# Editing an antibody Fv against ribulose-phosphate 3-epimerase

The target is a bacterial ribulose-phosphate 3-epimerase: MITVHVEAEHDVAETLRRIREAGCQAGLALNPATPFEAAIPFLDQIDLLLCMTVVPGFGGQAFMAEVLPKISAAAAYRDQHGLSYHIEVDGGIVTETAGRCGQAGANVMVAGSSTFRAPDMAAAVAQIREA

The starting Fv, numbered sequentially along each chain: VH: EVQLVESGAEVKKPGASVKVSCKASGYNFIYSMITWVRQAPGQGLEWMGWIYVIADMINYAQRLQGRVTMTTDTSTSTAYMELRSLRSDDTAVYYCARLVQFYHGTIGPVKYPWGQGTLVTVSS VL: DIQMTQSPSSLSASVGDRVTITCRASQSIDDYLNWYQQKPGKAPKLLISAASSLQSGVPSRFSGSGSGTDFTLTISSLQPDDFATYYCQQQWDFSLTFGQGTKLEIK

Predicted structure:
């Protein structure tokens, strides 16, 4: 599975298409402040929606409970529209916060180091294009 | 092309204020964190603060708290840094930069653009 | 704010030398440490993120190591293009404080 950020500097729809044409499952990530509505145009093209529960790129952050409504909105939209993407959370996930995310509709929990670093995507894009 | 372009050099007197602009292009401004860094002549880099546009989050360096204000105008993709009550030791080149990217597992090389720098001279 | 202390403040070395620059944080920052290179009259350039991850296009002679409070930048075989000032910068908390810099001069 290859997950891309909706906020990243690329044509998100084209990137998702290339991921799936390469035979990979596709994921879409949202940072905490990015509204769920930013993901809606792509939801029928993904297998997983990642809702970050901390601001990525920094350490020492606690779980952001203000993301819980976004998780609920993503679950409700999926059910209402007959979609099947998983809902993943990452950032400040421990037993208590995982329970809160599960009640909101998340079904994949990432524990431990939750801060993402910007990987070099040039190699991944080149592999997709050449493959 | 991802770019940050700053306003021109300024000369100010002690006690005045300065407001430096930083126009972003080539990416979606609201998803970025714009950081301000200054460098006095012959000195090192000093982090001043940042503004994370979509989150409406602002963080200032403790040393500058109370004298600095960072704002944006999303309609023009422009960040602003205002420094008040200027002193001679505020003479520096002022940079805007994108130091933090929030992308992972994604497309293309991550870019960390810096503005060209704005010289602010504070002299009596 | 987290304080970042670099050592040495300056050094001179010859082409081909192995150069090591150190950085110490006032508290643990895990691996949330970046290294920048700045040449005279230019803006800084990011070399290394997450203590050890080389940025695209950075020569393999540059390497970073460390975790917690103590970090190093190493240039394995110094080249003329490496004459610059080097800065560490922490990214642990929301402050993005820099070390005071290390000026590398080529003999």
């Amino acid at each position: 599975m290859i997950t891309v950020h909706v906020e990243a500097e690329h044509d998100v729809a084209e990137t998702l298409r290339r991921i799936r044409e390469a035979g990979c499952q596709a994921g879409l990530a949202l940072n905490p402040a990015t509204p769920f509505e930013a993901a809606i145009p792509f939801l029928d093209q993904i297998d997983l929606l990642l809702c970050m529960t901390v601001v990525p790129g920094f350490g020492g952050q606690a779980f952001m409970a203000e993301v819980l409504p976004k998780i609920s909105a993503a679950a409700a939209y999926r059910d209402q529209h007959g979609l099947s993407y998983h809902i993943e959370v990452d950032g400040g996930i421990v037993t208590e916060t995982a329970g809160r995310c599960g009640q909101a509709g998340a079904n994949v929990m990432v524990a431990g180091s939750s801060t993402f670093r910007a990987p070099d995507m040039a190699a991944a894009v080149a592999q997709i294009r050449e493959a | 092309e991802v770019q940050l372009v700053e306003s021109g050099a300024e000369v100010k007197k002690p006690g005045a204020s300065v407001k430096v602009s930083c126009k972003a292009s080539g990416y979606n401004f609201i998803y970025s964190m714009i950081t301000w860094v200054r460098q006095a002549p012959g000195q090192g880099l000093e982090w001043m603060g940042w503004i994370y546009v979509i989150a409406d989050m602002i963080n200032y360096a403790q040393r500058l708290q109370g004298r600095v204000t960072m704002t944006t105008d999303t309609s023009t993709s422009t960040a602003y840094m205002e420094l008040r009550s200027l002193r001679s030791d505020d003479t520096a080149v002022y940079y805007c930069a994108r130091l933090v990217q929030f992308y992972h597992g994604t497309i293309g090389p991550v870019k960390y653009p810096w503005g060209q720098g704005t010289l602010v001279t504070v002299s009596s | 704010d987290i304080q970042m202390t670099q050592s040495p403040s300056s050094l001179s070395a010859s082409v081909g030398d192995r150069v090591t620059i150190t950085c110490r944080a006032s508290q643990s920052i895990d691996d949330y440490l970046n290294w920048y290179q700045q040449k005279p009259g230019k803006a800084p350039k990011l070399l290394i993120s997450a203590a050890s991850s080389l940025q695209s296009g950075v020569p393999s002679r540059f390497s970073g190591s460390g975790s917690g409070t103590d970090f190093t930048l190493t240039i394995s075989s110094l080249q003329p293009d490496d004459f610059a000032t080097y800065y560490c910068q922490q990214q642990w908390d929301f402050s993005l404080t820099f070390g005071q810099g290390t000026k590398l001069e080529i003999k």

All structures here are computed models, and all binding outcomes are predictions rather than measurements.

## Trial 1: heavy-chain H104E and V110T

Heavy-chain H104 rests against target H5, F116 and P119, while heavy-chain V110 has no stable contact. Under H104E and V110T, predicted affinity holds steady, so the starting Fv remains the parent sequence.

The glutamate gives up the histidine's contacts, but the binder shifts. The heavy-chain T110 backbone hydrogen-bonds to target E9, and heavy-chain T106 to target H5. Gains and losses may cancel.

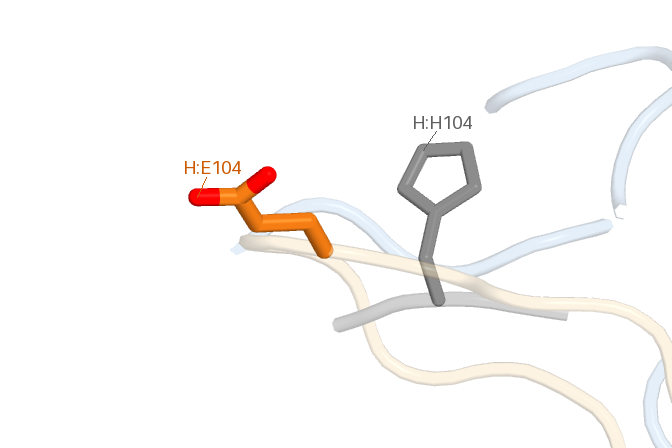
Heavy-chain H104E, with the old binder overlaid on the new pose: old side chain gray, new orange, and no target residue (blue elsewhere) close enough to draw. Each close-up shows one of several predicted models, with close polar atoms joined by dashes; a bond that most other predictions lack is treated as absent in the text.

## Trial 2: heavy-chain I107V and G108H

Heavy-chain I107 contacts target H10, T15 and V125, and neighboring G108 grazes target A122 and V125. If I107V with G108H is tested, it should come out level with the parent sequence, which stays.

The valine makes only faint contacts, but the histidine takes over target H10, plausibly compensating.

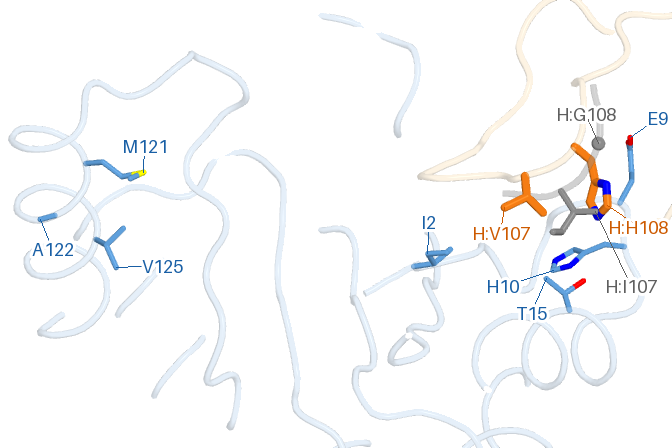
Heavy-chain I107V and G108H, with target residues including H10, T15 and V125.

## Trial 3: light-chain A50Y

Light-chain A50, in CDR-L2, just reaches target R117. The A50Y variant is predicted to bind no differently from the parent sequence and is not kept.

The ring only skims target G57, F116 and R117, while light-chain Y32 loses its contact with that arginine. The added bulk apparently finds no snug fit.

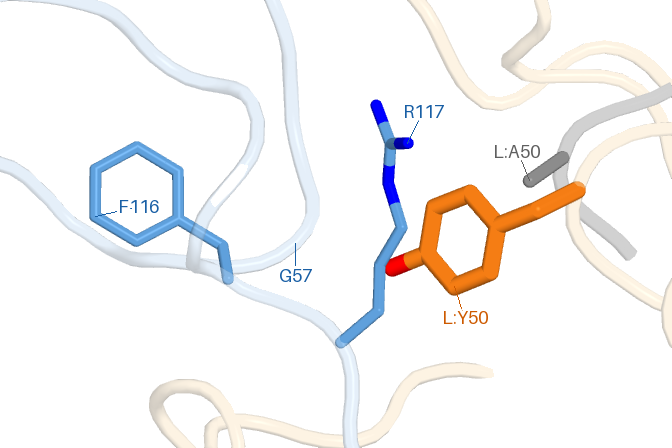
Light-chain A50Y with target G57, F116 and R117.

## Trial 4: heavy-chain Y31M and light-chain Y32L

Heavy-chain Y31 touches target E7, and light-chain Y32 lies against target G57, F58, G59 and R117. Together, the replacements decrease predicted affinity and are dropped.

The methionine keeps target E7, but the leucine holds only target F58. A flat ring probably covers this glycine-rich loop better than a branched side chain, though neither replacement is tried alone.

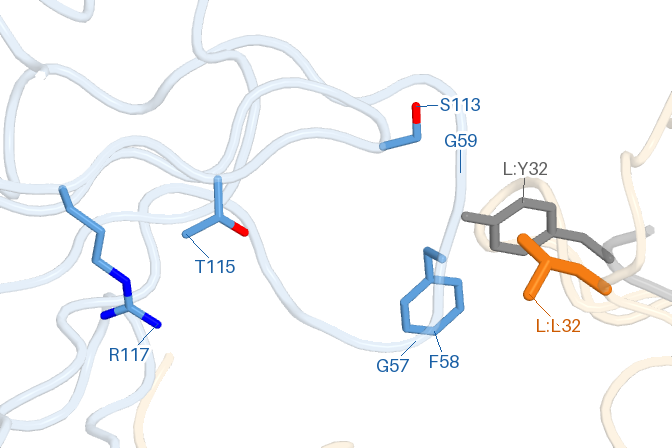
Light-chain Y32L, with target residues including G57, F58, G59 and R117.

## Trial 5: heavy-chain I54V and light-chain S56P

Heavy-chain I54, in CDR-H2, sits against target A33, while light-chain S56 has no lasting contact. Under I54V and S56P, modeled affinity goes down, and the parent sequence stands.

The shorter valine scarcely reaches target A33, which may cost hydrophobic packing. The proline makes no stable contact, but an indirect effect through CDR-L2 is possible.

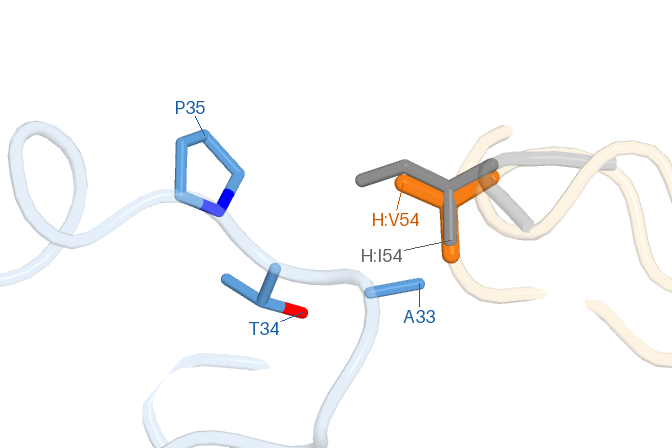
Heavy-chain I54V with target A33, T34 and P35.

## Trial 6: heavy-chain Y103D and light-chain D93K

Heavy-chain Y103 contacts target H5, E7 and A8 and hydrogen-bonds to the E7 backbone. Light-chain D93 brushes target F58. This pair is expected to come out level with the parent sequence and is not adopted.

In a shifted pose, the new aspartate hydrogen-bonds to target H5 and touches M52, while the lysine's backbone bonds to target G59. Losing the salt bridge from light-chain D31 to target R117 may offset these gains.

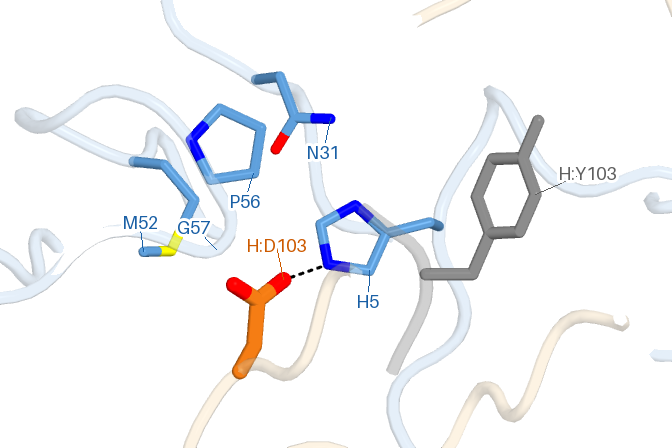
Heavy-chain Y103D near target H5, N31 and M52, with the old binder overlaid on the new pose.

## Trial 7: heavy-chain I107V and light-chain Q91Y

Heavy-chain I107 contacts target H10, T15 and V125. Light-chain Q91 hydrogen-bonds to the target G57 backbone and leans on F58. The I107V and Q91Y variant is a weaker predicted binder than the parent sequence and is discarded.

The valine retains target H10 and T15, but the tyrosine loses the hydrogen bond and only grazes the target loop. Since I107V is tolerated in trial 2, albeit with another partner, Q91Y is the likelier cause.

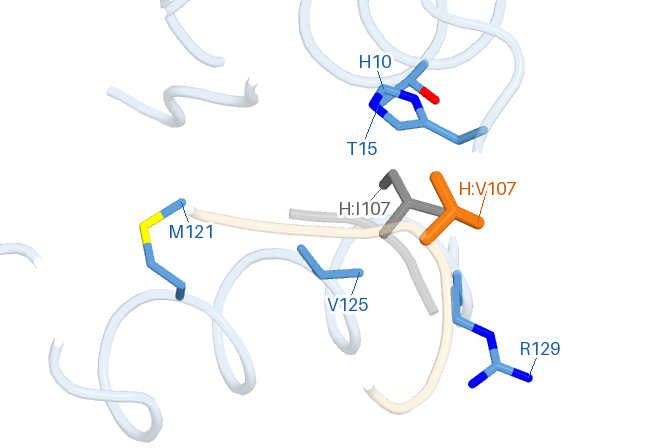
Heavy-chain I107V, with target residues including H10, T15, V125 and R129.

## Trial 8: heavy-chain G108Y and P109G

In CDR-H3, G108 lightly touches target A122 and V125, and heavy-chain P109 has no stable contact. Within the binder, these replacements decrease computed affinity, so neither is kept.

The pose shifts, and the tyrosine hydrogen-bonds to target H5 and N31. Those gains do not explain the decline. Removing a proline and relocating a glycine may disturb the loop's preferred shape.

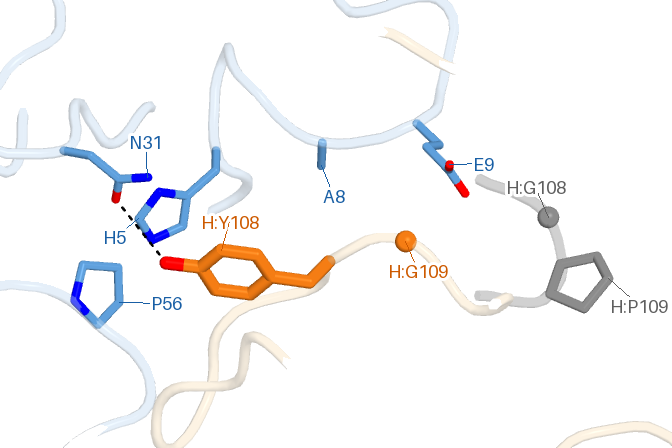
Heavy-chain G108Y and P109G near target H5, E9, N31 and P56, with the old binder overlaid on the new pose.

## Trial 9: heavy-chain Y31W and G105S

Heavy-chain Y31 contacts target E7, while heavy-chain G105 skims target T3, V4 and M121. Under Y31W and G105S, predicted affinity goes down, leaving the parent sequence in place.

The tryptophan adds target T34, and the serine hydrogen-bonds to the target T3 backbone. Contacts elsewhere are both gained and lost, so the cause is unclear. CDR-H3 may need glycine's flexibility here.

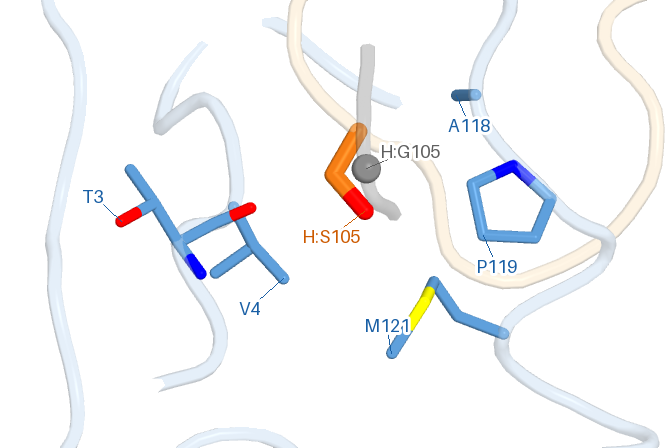
Heavy-chain G105S, with target residues including T3, V4 and M121.

## Trial 10: heavy-chain Q101M and light-chain L96V

Heavy-chain Q101 hardly reaches target E9, and light-chain L96 rests on target F58. If Q101M with L96V is tested, it should come out ahead of the parent sequence. Both replacements are carried forward.

The binder shifts, with the methionine against target P56 and the valine out of steady contact. Heavy-chain W50 and L99 now meet target F58, as they also do in some weaker predicted binders. Nonpolar packing between methionine and the proline ring is a plausible gain, but the two replacements are not separated.

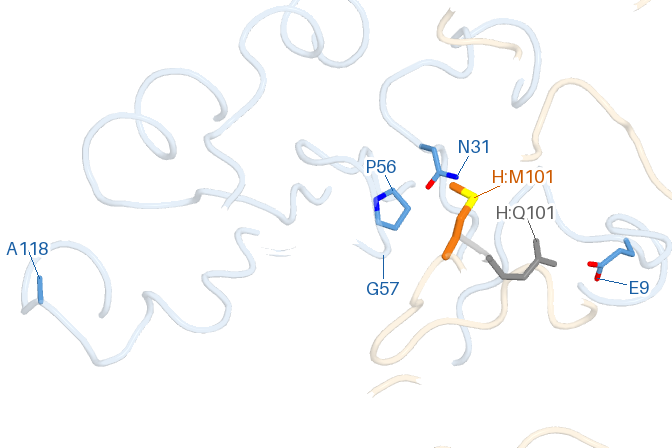
Heavy-chain Q101M, with target residues including E9, P56 and G57.

## Trial 11: light-chain Y32R and D93I

In the new parent sequence, light-chain Y32 covers target G57, F58 and G59, and light-chain D93 shares a backbone hydrogen bond with target G59. The Y32R and D93I variant is predicted to be a far weaker binder and is dropped.

The isoleucine preserves the backbone bond, but the arginine loses target G57, and light-chain F94 leaves target V55. As in trial 4, losing the aromatic ring is a likely factor, although D93I may contribute.

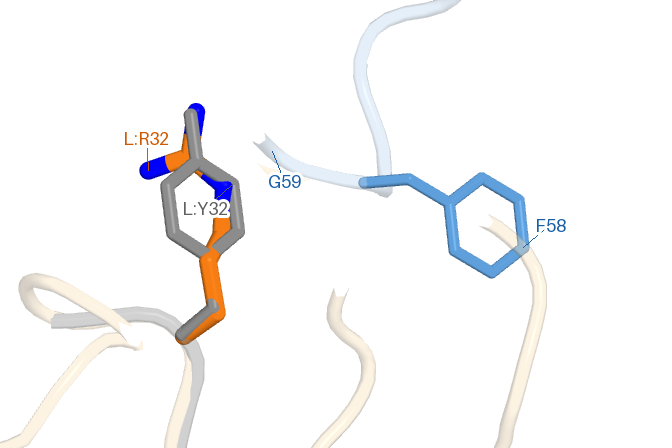
Light-chain Y32R near target F58 and G59, with the old binder overlaid on the new pose.

## Trial 12: heavy-chain M101V and light-chain F94Y

Heavy-chain M101 contacts target P56, and light-chain F94 nestles against target V55, F58 and Q61. Together, M101V and F94Y decrease modeled affinity, so the parent sequence stays.

Both new residues keep these partners, and the tyrosine adds a hydrogen bond to target Q61, so their contacts leave the result unexplained. Valine may fill the space less well, or the hydroxyl may be costly to remove from water.

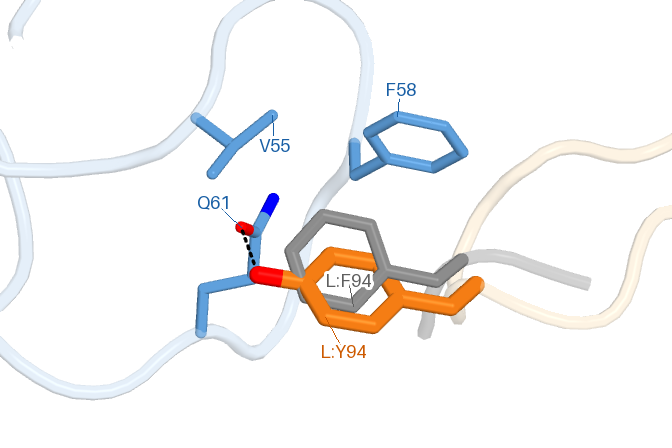
Light-chain F94Y with target V55, F58 and Q61.

## Trial 13: heavy-chain Y103N

Heavy-chain Y103 now lies against target H5 and P56 and hydrogen-bonds to target N31. Under Y103N, predicted affinity goes up, and the replacement joins the parent sequence.

The asparagine hydrogen-bonds to both target H5 and N31 and contacts target M52 and P56. Heavy-chain M33 and Y52 also reach target P56. A compact amide, able to donate and accept hydrogen bonds, seems to suit this site. Aspartate brings no predicted gain in trial 6, but it is charged and is tried in a different background.

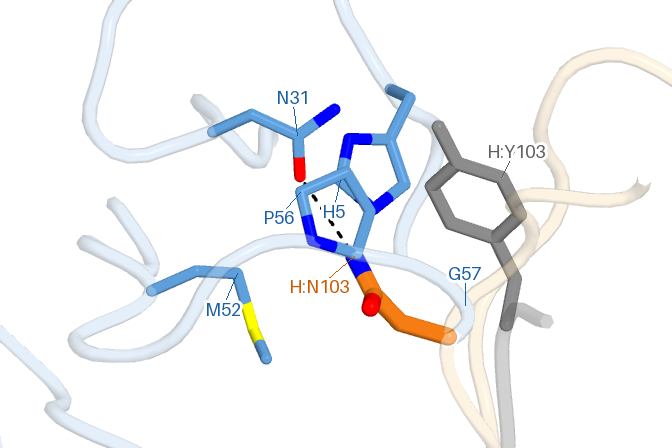
Heavy-chain Y103N with target H5, N31, M52, P56 and G57.

## Trial 14: heavy-chain P109E and light-chain F94E

Heavy-chain P109 touches target A8, and light-chain F94 contacts target V55, F58 and Q61. If this pair is tested, it should come out far behind the parent sequence, which is retained.

Light-chain E94 keeps only target Q61, heavy-chain E109 grazes target E9, and heavy-chain N103 loses target N31 and M52. Placing one negative charge by a hydrophobic patch and another near an acidic residue could both be costly.

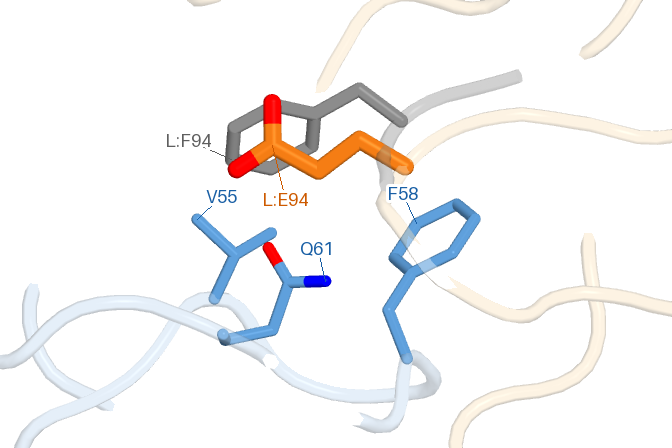
Light-chain F94E with target V55, F58 and Q61.

## Trial 15: heavy-chain F102P

Heavy-chain F102 makes only glancing contact with target G57. The F102P variant is a weaker predicted binder than the parent sequence and is not kept.

The proline sits more firmly against target G57, but adjacent heavy-chain N103 loses target N31, M52 and P56. Proline's constrained backbone probably pulls its neighbor out of position.

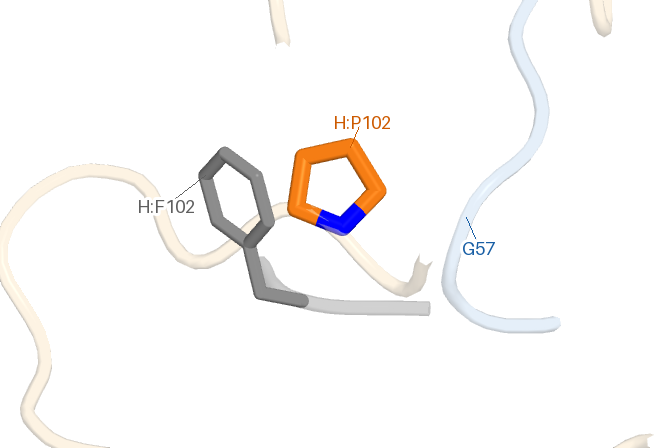
Heavy-chain F102P with target G57.

## What this target wants from a binder

The best predicted design carries heavy-chain Q101M and Y103N with light-chain L96V: VH: EVQLVESGAEVKKPGASVKVSCKASGYNFIYSMITWVRQAPGQGLEWMGWIYVIADMINYAQRLQGRVTMTTDTSTSTAYMELRSLRSDDTAVYYCARLVMFNHGTIGPVKYPWGQGTLVTVSS VL: DIQMTQSPSSLSASVGDRVTITCRASQSIDDYLNWYQQKPGKAPKLLISAASSLQSGVPSRFSGSGSGTDFTLTISSLQPDDFATYYCQQQWDFSVTFGQGTKLEIK

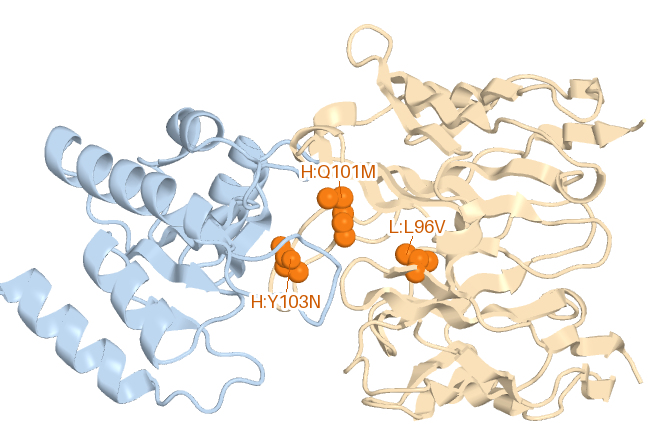
The final complex, with the target pale blue, the binder pale orange and side chains that differ from the start as orange spheres.

The predictions favor aromatic and nonpolar side chains around the target loop from V55 to Q61. Light-chain Y32 and F94 and heavy-chain M33, W50 and L99 surround target F58, while heavy-chain Y52 and M101 meet target P56. Nearby, heavy-chain I54 covers target A33.

They also favor well-placed amides: light-chain Q91 for the target G57 backbone, and heavy-chain N103 for target H5 and N31. The latter is the only gain traced to a single replacement. Heavy-chain R98 supplies a positive charge for target E9, and the heavy-chain I107 backbone pairs with the target strand at T3 and H5.

The predictions argue against proline at heavy-chain 102. With less certainty, because the replacements come in pairs, they disfavor trading the rings at light-chain 32 and 94 for nonaromatic residues, especially charged ones, enlarging light-chain Q91, or shortening heavy-chain I54 or M101. An added hydrogen bond alone does not ensure higher predicted affinity, so each replacement is best judged along with what its neighbors gain or lose.